Designing a nanobody against a BMC domain protein

The target is a BMC domain-containing protein from Chlorobiales, possibly a single domain of it. BMC domains are known as building blocks of bacterial microcompartment shells.

Target sequence: MSALGIVETKGFVGALEAANAMLKAGNVELVSKEAIGGGYVAVVVKGEQPAVKHAVEAGAIAAQRAGELISAHMLENPHEHLYRLLSKV

Starting nanobody: EVQLQASGGGFVQPGGSLRLSCAASGATFNLVVAGWFRQAPGKEREFVSAIGLSSPNVHYYADSVKGRFTISRDNSKNTVYLQMNSLRAEDTATYYCAWTRFGSGGGQTEYWGQGTQVTVSS

The site spans a target helical stretch from K53 to R65, loop residue L69, and a strand from I70 to M74. Numbering runs sequentially along each chain, without an antibody scheme, and every substitution is in the binder. All structures and outcomes here are predictions, untested by experiment. Each design is compared with the current lead, initially the starting nanobody.

1. V to F at position 32, in CDR1, is expected to hurt badly. The valine rests against target E57, whereas the phenylalanine design has no reliable binding pose. The larger ring may not fit the loops as they stand.

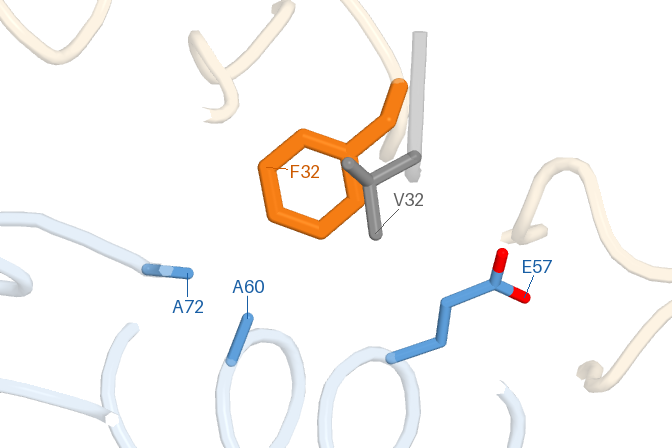
V to F at position 32 near target E57, A60 and A72, with the old side chain gray, the new one orange and target residues blue. Dashes in these pictures mark polar contacts in a single prediction; a bond that most other predictions lack is treated as absent in the text.

2. V to Y at position 32 is also expected to hurt greatly. Again a ring replaces the compact side chain beside target E57, and no dependable pose emerges. Adding a hydroxyl offers no rescue.

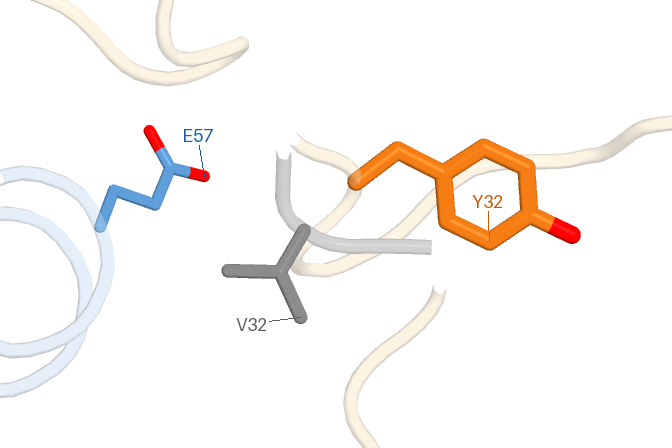
V to Y at position 32, beside target E57.

3. With G to P at position 52, in CDR2, the change is expected to hurt severely. Glycine only grazes target E57 and I61. Proline restricts the backbone, which may explain why this design cannot be placed with confidence.

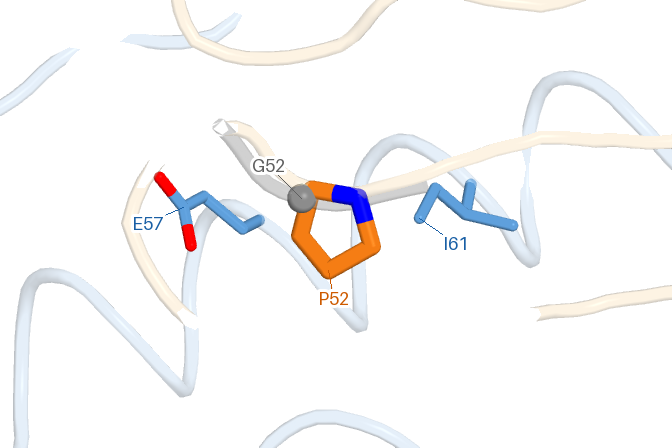
G to P at position 52, near target E57 and I61.

4. Together, V to F at position 32, G to P at 52 and F to Y at 102 are expected to help. F32 reaches beyond target E57 to V56, A60 and A72, while P52 packs against target E57 and I61. In CDR3, Y102 keeps target H73 and gains A72, leaving K53, V56 and M74. Perhaps this makes room for F32, since both rings can reach target V56. Two substitutions that hurt alone thus work in combination, though none can take sole credit. This becomes the current lead.

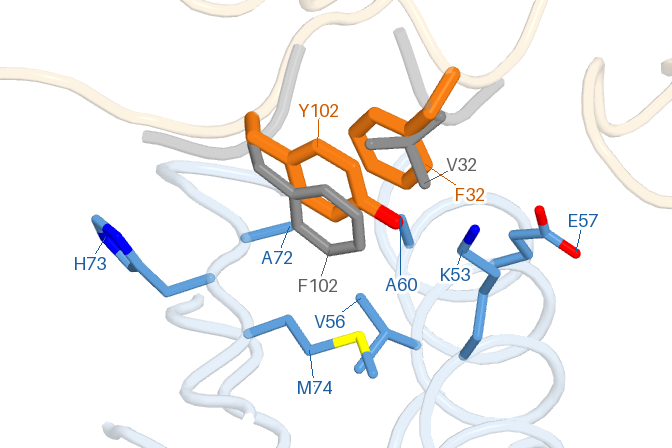
F to Y at position 102 and V to F at 32, with target K53, V56, E57, A60, A72, H73 and M74.

5. S to K at position 54, S to H at 55 and Y to V at 102 are expected to hurt heavily. Both serines hydrogen-bond to target E57, S55 also to target H54, and Y102 lies on the target strand. No credible pose survives their replacement, and the blame cannot be divided.

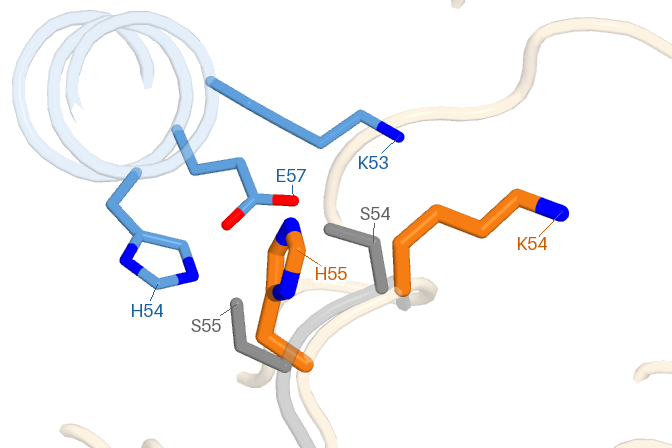
S to H at position 55 and S to K at 54, overlaid on the earlier pose near target K53, H54 and E57.

6. Pairing F to R at position 32 with S to L at 54 is expected to hurt a great deal. Arginine brings charge to the largely nonpolar patch around target V56, A60 and A72, and leucine lacks serine's hydroxyl for target E57. Either could account for the uncertain pose.

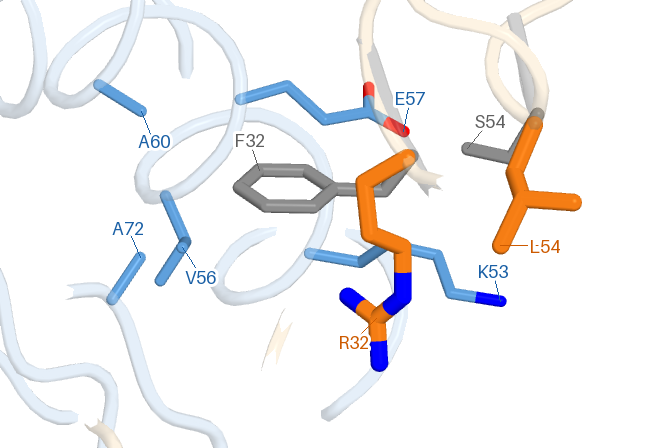
F to R at position 32 and S to L at 54, overlaid on the earlier pose near target K53, V56, E57, A60 and A72.

7. Y to R at position 102 is expected to hurt sharply. The tyrosine packs against target A72 and H73, but arginine yields no trustworthy pose. A flexible, charged chain is probably a poor stand-in for the ring.

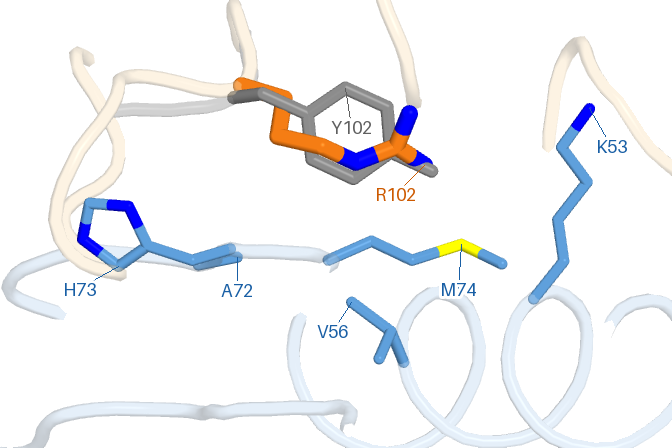
Y to R at position 102, overlaid on the earlier pose near target K53, V56, A72, H73 and M74.

8. Combining F to T at position 32, P to N at 52 and T to I at 100 is expected to hurt badly. This removes two rings that pack on the target helix, plus the hydroxyl available to target Q64. The pose becomes unreliable, with no single cause identifiable.

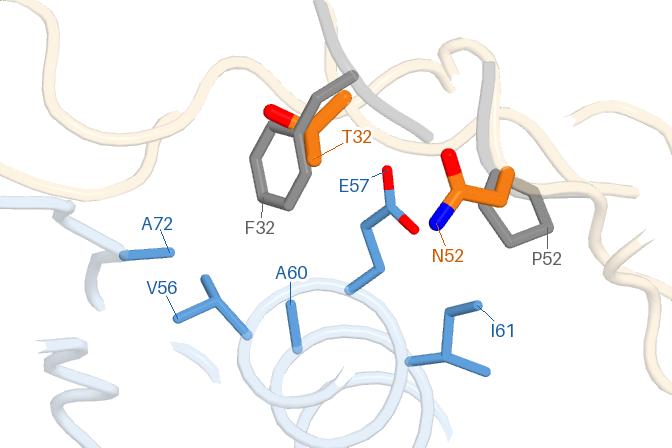
F to T at position 32 and P to N at 52, overlaid on the earlier pose near target V56, E57, A60, I61 and A72.

9. On its own, P to N at position 52 is expected to hurt greatly. Without proline against target E57 and I61, no convincing pose remains. Its compact ring or stiff backbone seems important in the current lead, although proline hurts in the starting nanobody.

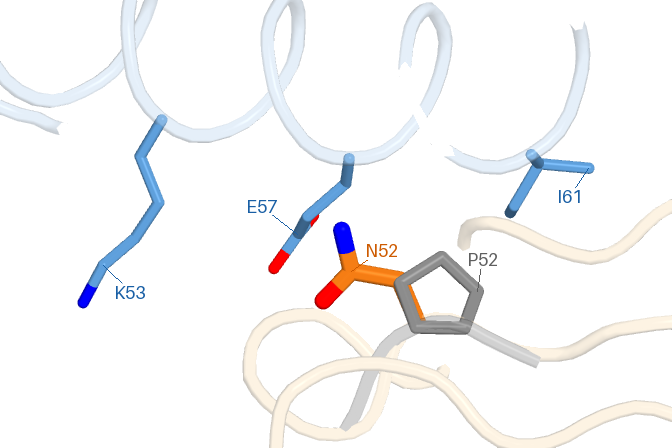
P to N at position 52, overlaid on the earlier pose near target K53, E57 and I61.

10. S to E at position 54 is expected to make little difference. A hydrogen bond to target E57 gives way to packing and a salt bridge with target K53. Meanwhile, binder T100 loses its bond to target Q64, and Y102 leaves target A72. Gains and losses appear to cancel, and the current lead stays.

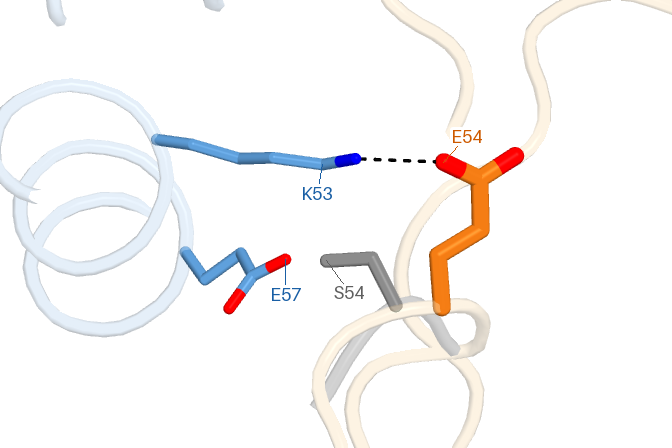
S to E at position 54, with target K53 and E57.

11. E to Y at position 110, in CDR3, is expected to help. Both side chains hydrogen-bond to and pack against target Q64, though tyrosine gives up target L69. Binder F47 gains contact with that glutamine, and the S54 backbone bonds to target E57 again. A neutral ring with a polar tip plausibly suits glutamine's flat amide. This is now the current lead.

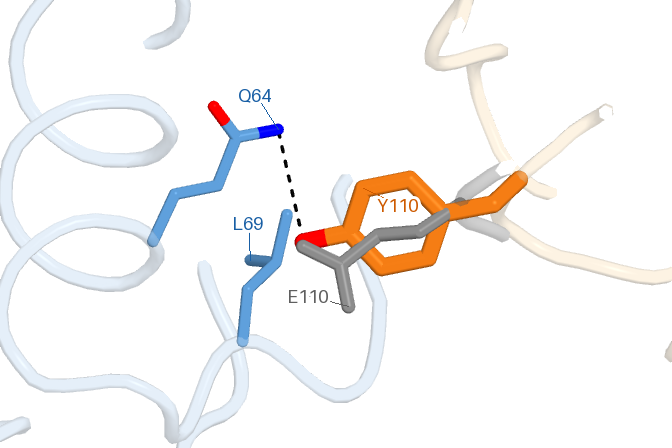
E to Y at position 110, with target Q64 and L69.

12. Y to F at position 110 is expected to hurt. Phenylalanine packs on target Q64 and L69 but loses the hydrogen bond to Q64, and binder T109 stops packing on L69. Since only the hydroxyl is removed, it appears to be useful.

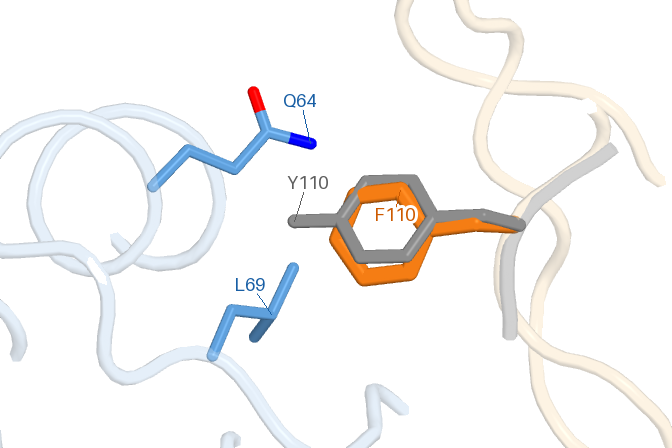
Y to F at position 110, with target Q64 and L69.

13. As a group, N to S at position 30, S to V at 104 and Y to E at 110 are expected to hurt. Position 30 makes no lasting target contact either way, and 104 loses a faint touch on target H73. E110 still hydrogen-bonds to target Q64, but binder F47 loses its packing there. Position 110 is a plausible culprit, though not isolated here.

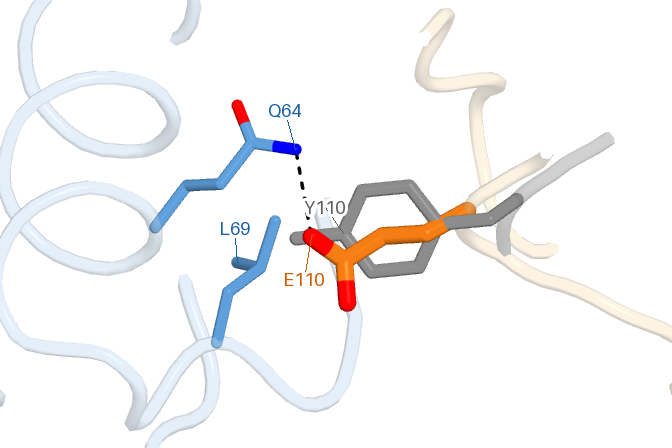
Y to E at position 110, beside target Q64 and L69.

14. S to L at position 54 with Y to F at 102 is expected to hurt severely. L54 keeps the backbone bond to target E57 but loses the side-chain bond and the contact with target K53. F102 extends from target H73 to V56 and M74, possibly crowding binder F32. Either may be responsible, and broader contact evidently guarantees nothing.

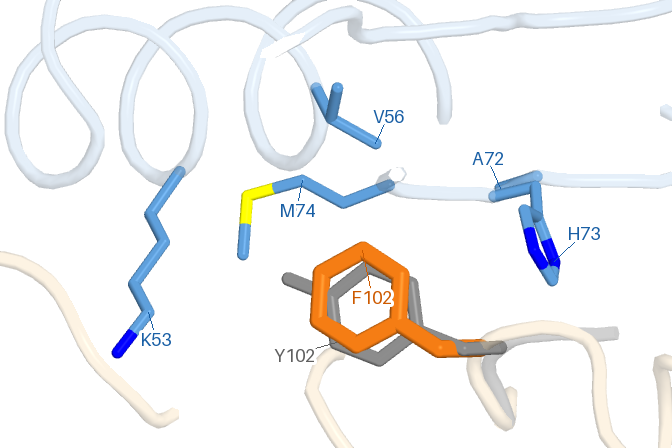
Y to F at position 102, with target K53, V56, A72, H73 and M74.

15. F to Y at position 32 is expected to hurt heavily. Phenylalanine sits among target V56, E57, A60 and A72, while tyrosine gives no reliable pose. Its hydroxyl may lack room or a partner in this mostly nonpolar patch.

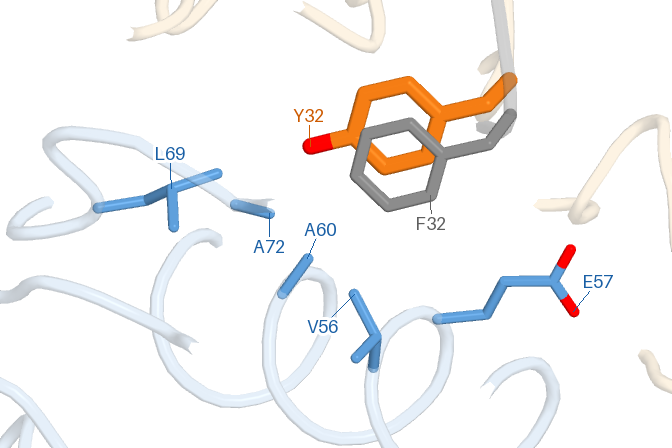
F to Y at position 32, with target V56, E57, A60, L69 and A72.

16. Made together, F to S at position 29 and S to A at 55 are expected to help. Position 29 has no persistent target contact before or after. A55 trades serine's hydrogen bond to target H54 for packing, and its backbone bonds to target E57. Binder V33 gains contact with E57, and framework D63 forms a salt bridge with target R65. Alanine may seat CDR2 more snugly, but S29 could contribute indirectly. Both carry forward in the new current lead.

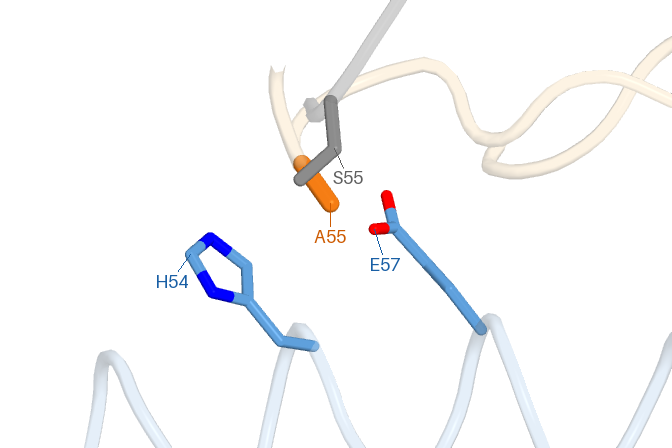
S to A at position 55, with target H54 and E57.

17. A to I at position 50 plus S to T at 104 is expected to hurt badly. A50 lies against target I61, and S104 only brushes target H73. Crowding by isoleucine could explain the lack of a dependable pose, although threonine cannot be cleared.

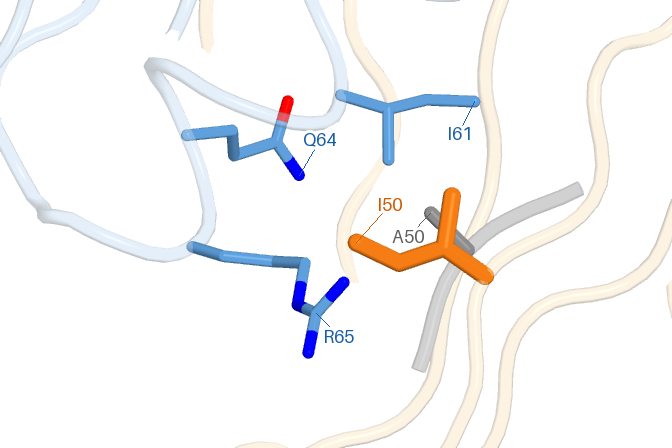
A to I at position 50, near target I61, Q64 and R65.

18. S to T at position 54, P to A at 56 and T to K at 109 are jointly expected to hurt. T54 preserves serine's contacts with target K53 and E57, while A56 loses a slight touch on target H54. K109 packs on target L69 and I70, moving the hydrogen bond from I70's backbone to L69's. These modest shifts do not clearly explain the result.

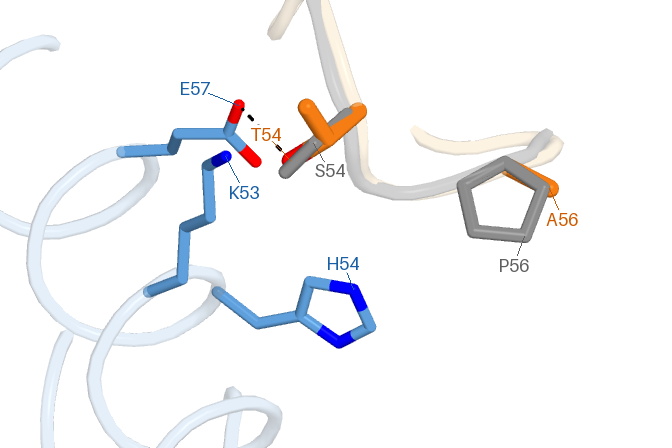
S to T at position 54 and P to A at 56, with target K53, H54 and E57.

19. By itself, Y to E at position 110 is expected to hurt greatly. Tyrosine now only packs on target Q64, whereas glutamate also hydrogen-bonds to it and reaches target L69. However, binder F47, L53 and A55 lose contacts with target Q64, E57 and H54, respectively. The ring may help position the whole interface.

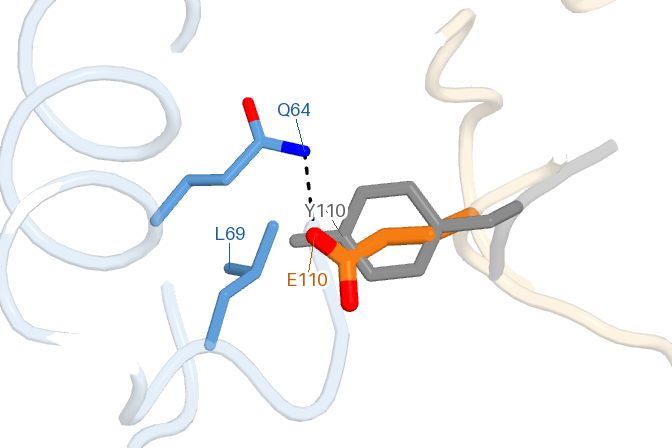
Y to E at position 110, with target Q64 and L69.

Design 16 is the best overall, with a confidently modelled interface and a large predicted improvement over the start. It carries S29, F32, P52, A55, Y102 and Y110.

Final sequence: EVQLQASGGGFVQPGGSLRLSCAASGATSNLFVAGWFRQAPGKEREFVSAIPLSAPNVHYYADSVKGRFTISRDNSKNTVYLQMNSLRAEDTATYYCAWTRYGSGGGQTYYWGQGTQVTVSS

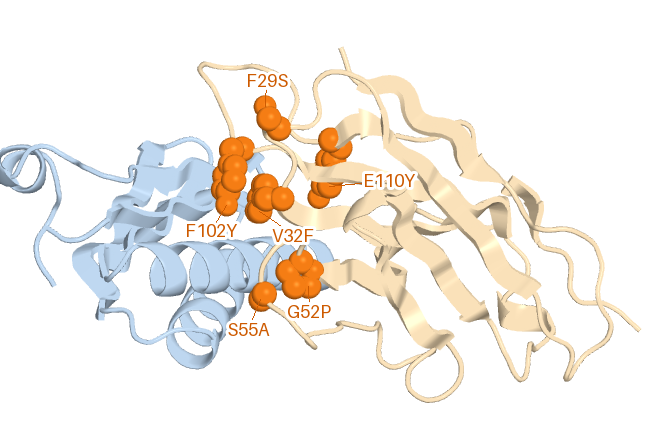
The final complex, with the target pale blue, the binder pale orange and side chains that differ from the start as orange spheres.

The predictions favor nonpolar cover on the target helix: binder F32 over target V56, A60 and neighboring A72, and binder V33, F47, A50, P52 and Y60 around target I61. F32 and P52 are favored as a set with Y102, which rests on target H73 while binder G103 hydrogen-bonds to the strand.

Target E57 takes hydrogen bonds from the CDR2 backbone and binder S54, with small A55 alongside, though glutamate at 54 does about as well by pairing with target K53. At target Q64, the predictions favor tyrosine at binder 110, amid F37, F47 and T100. Binder D63 pairs with target R65, despite binder K66's like charge nearby, and T109 holds target L69 and I70.

The predictions argue against tyrosine at binder position 32, asparagine at 52, arginine at 102, and glutamate or phenylalanine at 110. Leucine at 54 and isoleucine at 50 are also suspect, though each appears only alongside other substitutions.